Side-chain replacements in an antibody against a HigA antidote protein

An aspartate on one of the target's helices stood out in this site, with the antibody's light-chain loops gathered around it. The target was a HigA family addiction module antidote protein from Pseudomonadota, possibly a single domain of it, and the binder was an antibody Fv. Every structure and every effect on binding described here came from a computer's assessment of a predicted interface, and none was measured.

Target sequence: MSGSRTTTEDDGLLDNVHPGAILREDFLIGSDVPLEEVATGAGIARERLEALLACSAPVDANTDLRLARYFGISEGFFLGLQIDFDLEEERRAHGDELARIARRAA

Starting Fv: VH: QVQLQESGPGLVKPSQTLSLTCSFSGFSISTLWVRAGWIRQPSGKGLEWLAYINDDDIKYYNPSLKSRLTISKDTSKNQVSLKITSVTAADTAVYFCARDYDFVTDYWGQGTLVTVSS VL: DIQMTQSTSSLSASVGDRVTITCRASQRGSLMLAWYQQKPGKAVKLLIYYVSKLQSGVPSRFSGSGSGTDYTLTISSLQQEDFATYFCQQSSLNTSTFGQGTKLEIK

Numbering runs sequentially along each chain and follows no antibody scheme. Binder residues are labelled heavy-chain or light-chain, and all others belong to the target. Each mutant was made from the baseline, the best design up to that point, and compared with it.

The first mutant combined heavy-chain D102W with light-chain M32R. The aspartate, in CDR-H3, had hydrogen-bonded to the backbone and side chain of S74 and rested against F77, while the methionine, in CDR-L1, lay against D26 and F77. Predicted binding was reduced, and the starting design remained the baseline. The antibody took up a different pose, with the tryptophan against L14, N16, V17 and E88, and the arginine touching E25 and forming a salt bridge with D26. These new contacts apparently did not repay the loss of the original arrangement.

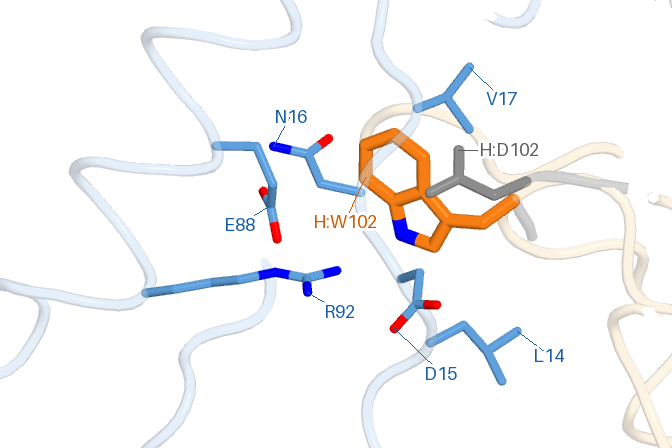
Heavy-chain D102W near L14, N16, V17 and E88, with the old binder laid onto the new pose, the old side chain in gray, the new one in orange and target residues in blue. The close-ups each come from a single predicted structure, whose polar contacts are dashed; the text follows the consensus of the predictions, so the two can differ.

The second mutant paired heavy-chain D102W with light-chain S91K, replacing the aspartate at S74 and a CDR-L3 serine that only grazed D26. It underperformed badly in silico and was set aside. No reliable pose emerged, so there were no contacts to explain the result. A lysine near an acidic residue may look attractive, but opposite charges help only when the geometry lets them meet.

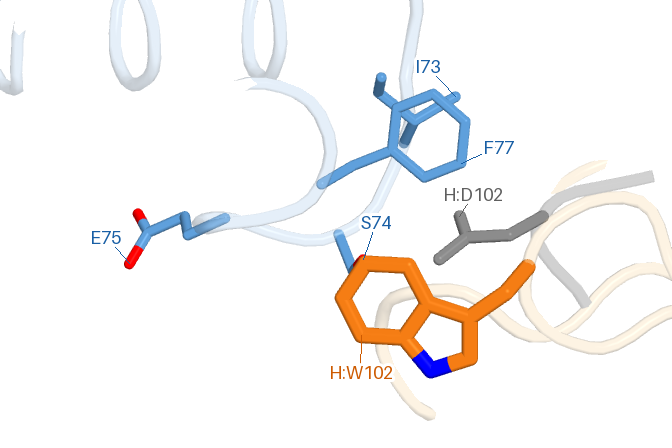
Heavy-chain D102W, laid onto the baseline's pose, with I73, S74, E75 and F77.

Light-chain L31H/N94H replaced a leucine that leaned on I22 and an asparagine that brushed F27 and S31. Predicted binding was essentially unchanged, and neither replacement was kept. Light-chain H31 reached both I22 and L81, and light-chain H94 settled against G30 and S31. Touching more of the target brought no evident benefit, perhaps because partly burying a polar ring costs about as much as the packing returns.

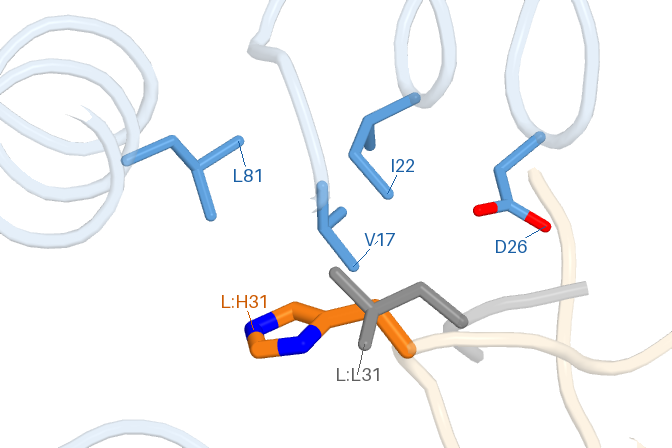
Light-chain L31H among V17, I22, D26 and L81.

Light-chain R28Y/S30H altered the CDR-L1 residues facing the target's acidic pair. The arginine had formed salt bridges with E25 and D26, hydrogen-bonded to the E25 backbone and lain along E25 and I29, while the serine hydrogen-bonded to D26. The modelled interaction stayed about as strong, and the baseline stood. The histidine preserved the bond to D26, but the tyrosine found no lasting contact. The arginine may therefore have mattered less than its contacts implied, as often happens with salt bridges exposed to water.

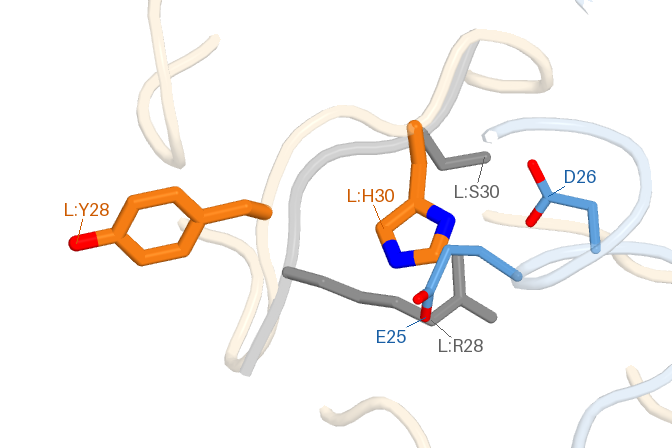
Light-chain R28Y/S30H beside E25 and D26, with the old binder laid onto the new pose.

In light-chain M32L/L93I, the methionine against D26 and F77 was replaced along with a leucine that touched F71 and shared a backbone-to-backbone hydrogen bond with D26. This mutant was roughly level with the baseline by the score and was not carried forward. All those contacts survived, and the isoleucine also met F27. Similar hydrophobic side chains seemed interchangeable here, and a bond between backbones can outlast a change of side chain.

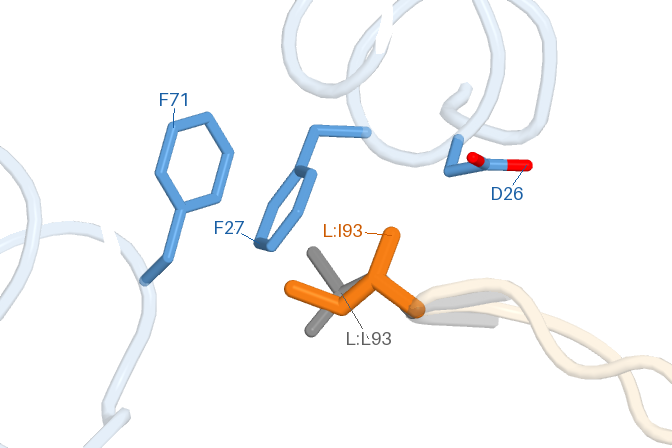
Light-chain L93I with D26, F27 and F71.

Light-chain L31D/S91K put charges in place of the leucine on I22 and the serine at the edge of D26. The modelled interaction became much weaker, and the pair was dropped. The complex could not be placed with confidence. An aspartate facing hydrophobic I22 would plausibly be costly, and the lysine might not have fitted where a serine had, but their effects could not be separated.

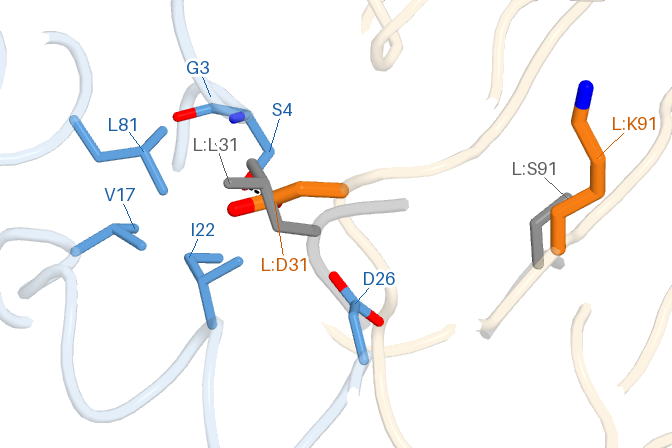
Light-chain L31D/S91K with V17, I22, D26 and L81.

Heavy-chain D102S came next, together with light-chain S92A. The aspartate had held S74 and touched F77, and the light-chain serine had rested against D26. The combination was predicted to weaken binding and was not kept. Its pose was too uncertain to interpret, although a serine, being shorter and uncharged, might well fail to reproduce the aspartate's hold on S74.

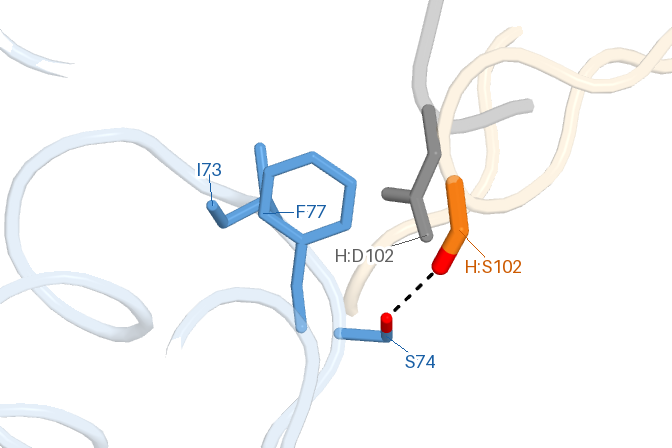
Heavy-chain D102S beside I73, S74 and F77.

Heavy-chain D102W with light-chain M32Y placed aromatic rings at two positions that had touched F77, the first also bonding to S74 and the second lying against D26. The mutant was far inferior by the score, leaving the baseline in place. No trustworthy structure resulted. Crowding around F77 and loss of the bonds to S74 were both possible causes.

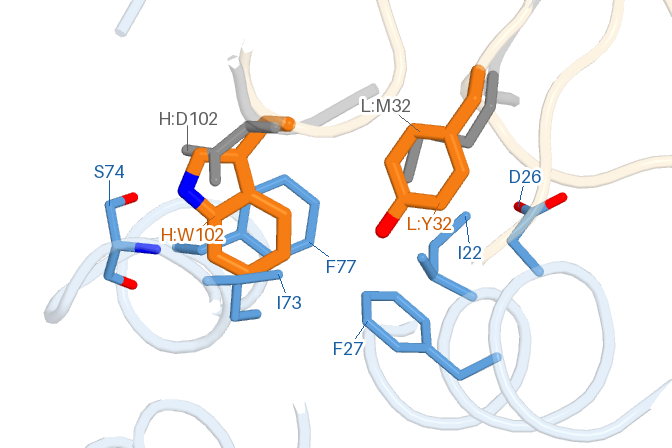
Heavy-chain D102W and light-chain M32Y, laid onto the baseline's pose, with I22, D26, F27, I73, S74 and F77.

Heavy-chain D102Y with light-chain R28L removed the aspartate bonded to S74 and the arginine paired with E25 and D26. Predicted binding was sharply reduced, and both replacements were discarded. Again the pose was unresolved. Since an earlier mutant had lost the same arginine with little effect, suspicion fell mainly on the loss of the aspartate.

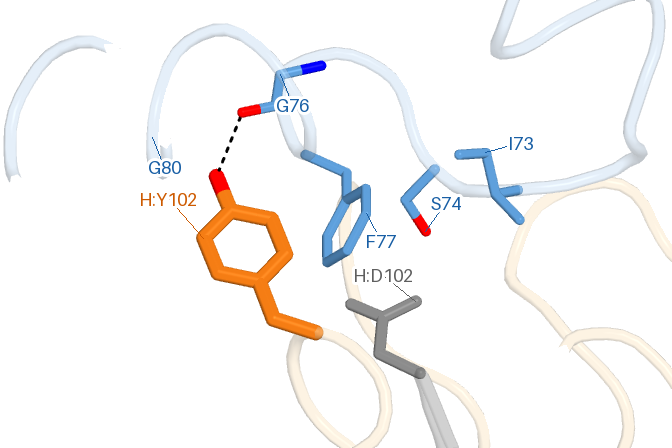
Heavy-chain D102Y near I73, S74, G76, F77 and G80.

Heavy-chain W33G was combined with light-chain S92K. The tryptophan, in CDR-H1, had covered the target loop at G72, I73 and S74, and the serine had sat against D26. The modelled interaction became much stronger, and this mutant became the baseline. The pose shifted, leaving the glycine only skimming the loop while neighbouring heavy-chain L32 came against G72. The lysine formed a salt bridge with D26 and a hydrogen bond to the E25 backbone. Removing a bulky ring may have let the antibody seat better, and the lysine suited its acidic surroundings, but neither replacement was tested alone.

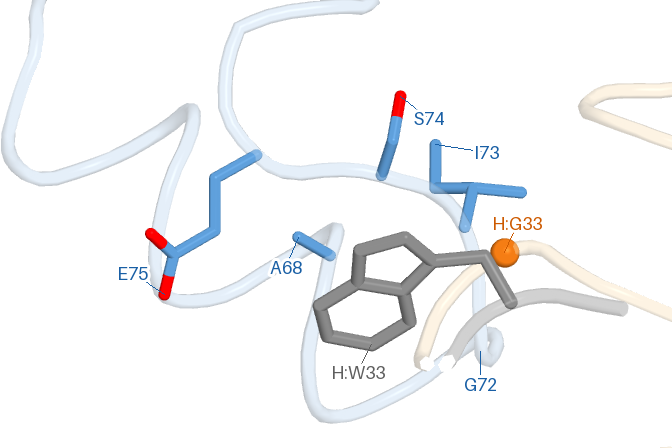
Heavy-chain W33G with A68, G72, I73, S74 and E75.

On that baseline, heavy-chain L32Q and light-chain M32F replaced the leucine now touching G72 and I73 and the methionine on D26 and F77. Predicted binding improved, and both were carried forward. With another shift in pose, the glutamine hydrogen-bonded to the backbones of A68 and I73, and the phenylalanine lay against D26, F27 and F77. Light-chain S30 and light-chain L31 gained hydrogen bonds from their backbones to D26, the latter also reaching F77, while light-chain L93 lost its backbone bond to D26. The gain could have come from an amide satisfying exposed backbone groups, from a ring joining the target's aromatic patch, or from both.

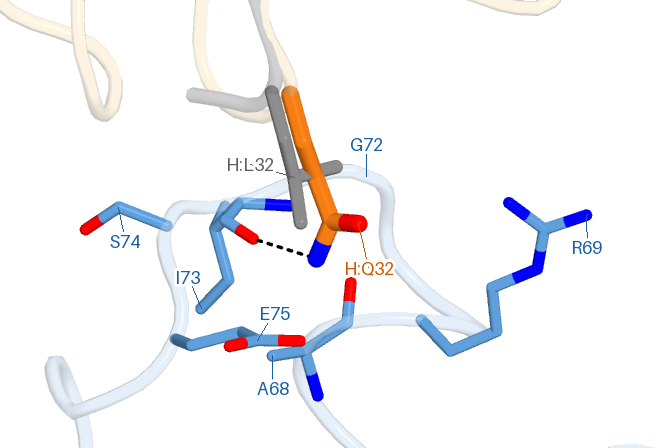
Heavy-chain L32Q among A68, R69, G72, I73, S74 and E75.

Heavy-chain F103Y with light-chain G29R changed a phenylalanine nestled against F27 and I73 and a glycine that scarcely reached E25 and D26. The mutant performed about like the baseline in silico and was not adopted. The tyrosine kept F27 and hydrogen-bonded to the F71 backbone, but no longer packed against I73. The arginine formed a salt bridge with D26, while light-chain S30 lost its backbone bond to that residue. Gains and losses may simply have cancelled.

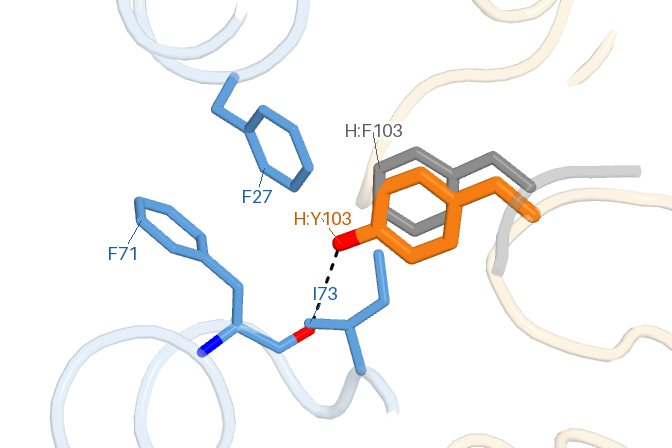
Heavy-chain F103Y with F27, F71 and I73.

Light-chain L31F/K92S enlarged the leucine that touched I22 and F77 and bonded through its backbone to D26. It also restored serine in place of the lysine, which by then retained only its hydrogen bond to the E25 backbone. This mutant outperformed the baseline in silico and took its place. The phenylalanine spanned I22 and L81 and kept the backbone bond, while the serine made only glancing contact with S31. As the pose shifted, light-chain R28 met I29, light-chain L93 gained packing and a backbone hydrogen bond with S31, and light-chain S30 lost its backbone bond to D26. Fuller coverage of the hydrophobic surface was a plausible cause, though removing the lysine may also have helped CDR-L3 settle.

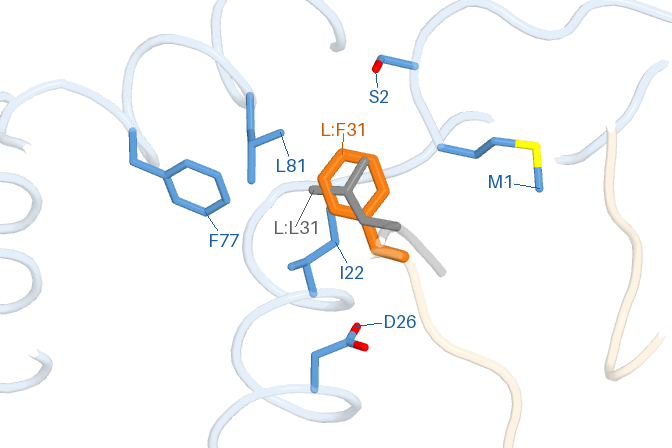
Light-chain L31F near I22, D26, F77 and L81.

Heavy-chain D102T with light-chain F31I replaced the aspartate on S74 and F77 and the ring spanning I22 and L81. The pair was predicted to weaken binding greatly and was rejected. The threonine still made both kinds of hydrogen bond to S74 and touched I73 and F77, while the isoleucine met I22 and F77 but not L81. The pose moved, taking light-chain R28 off I29 and light-chain L93 off S31. Hydrogen bonds to S74 were evidently not sufficient, and the aspartate's charge, the ring's reach or both may have mattered.

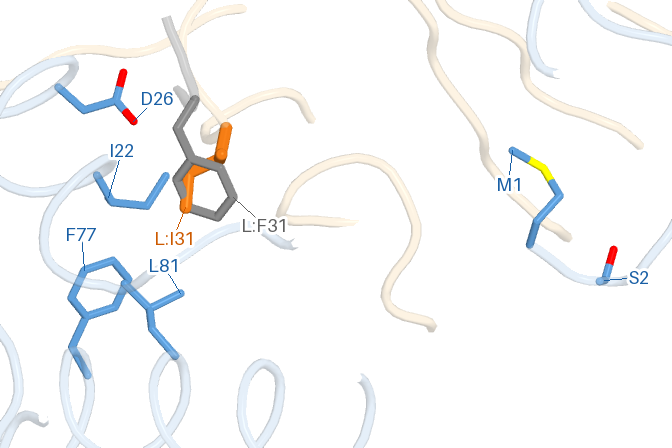
Light-chain F31I near I22, D26, F77 and L81.

Heavy-chain Y101F with light-chain S92A removed a hydroxyl from both a tyrosine resting on S74 and a serine just reaching S31. Predicted binding hardly changed, so the baseline was retained. Each new residue touched the target as its predecessor had, although light-chain L93 lost its backbone bond to S31. Neither hydroxyl appeared to contribute much.

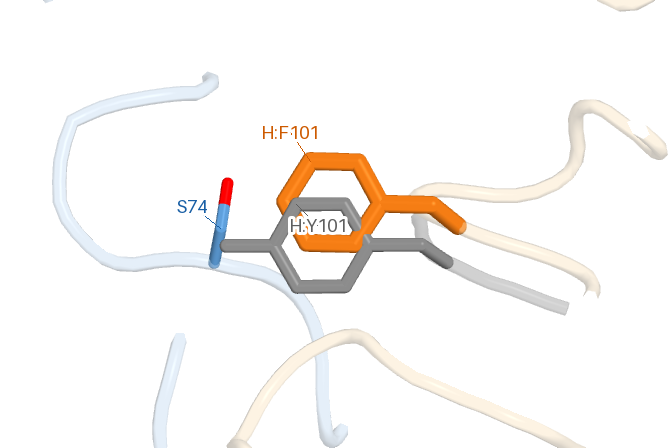
Heavy-chain Y101F beside S74.

The best design overall was thus the thirteenth mutant, which differed from the start by heavy-chain L32Q/W33G and light-chain L31F/M32F. It was far superior to the starting design by the score, and its interface was predicted with confidence.

Final Fv: VH: QVQLQESGPGLVKPSQTLSLTCSFSGFSISTQGVRAGWIRQPSGKGLEWLAYINDDDIKYYNPSLKSRLTISKDTSKNQVSLKITSVTAADTAVYFCARDYDFVTDYWGQGTLVTVSS VL: DIQMTQSTSSLSASVGDRVTITCRASQRGSFFLAWYQQKPGKAVKLLIYYVSKLQSGVPSRFSGSGSGTDYTLTISSLQQEDFATYFCQQSSLNTSTFGQGTKLEIK

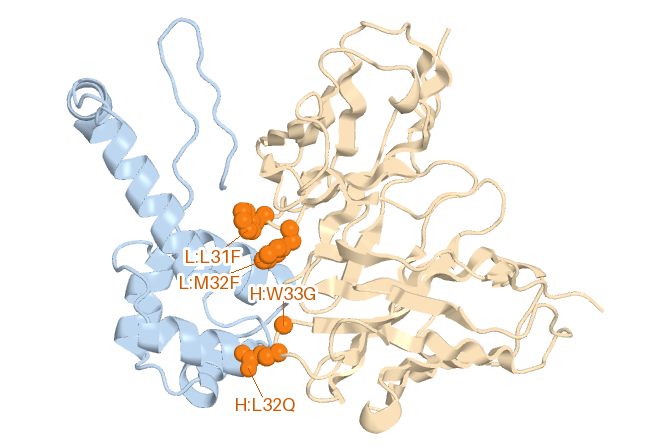
The whole final complex, with the target in pale blue, the binder in pale orange and the side chains that differ from the start as orange spheres.

Along the target loop from G72 to S74, the predictions favored heavy-chain D102 bonded to S74, together with a small residue at heavy-chain position 33 and a glutamine at heavy-chain position 32 to engage the target's backbone. Over the hydrophobic surface of I22, F27, I73, F77 and L81, they favored aromatic rings: light-chain F31 and light-chain F32, alongside heavy-chain F103 and light-chain Y50. Polar contacts completed the site, with light-chain R28 at E25, light-chain S30 at D26, light-chain K53 at D84, and light-chain positions 93 and 94 at S31. Because replacements always came in pairs, preferences at single positions remained inferences.

The clearest thing to avoid was replacing heavy-chain D102, since every mutant that did so underperformed in silico, whether the new side chain was large or small. The predictions also disfavored the mutants carrying lysine at light-chain position 91, aspartate or isoleucine at light-chain position 31, or arginine at light-chain position 32. Extra positive charge near D26 brought no consistent gain. What they favored was compact hydrogen bonding at the target's loop and uncharged aromatic packing beside it.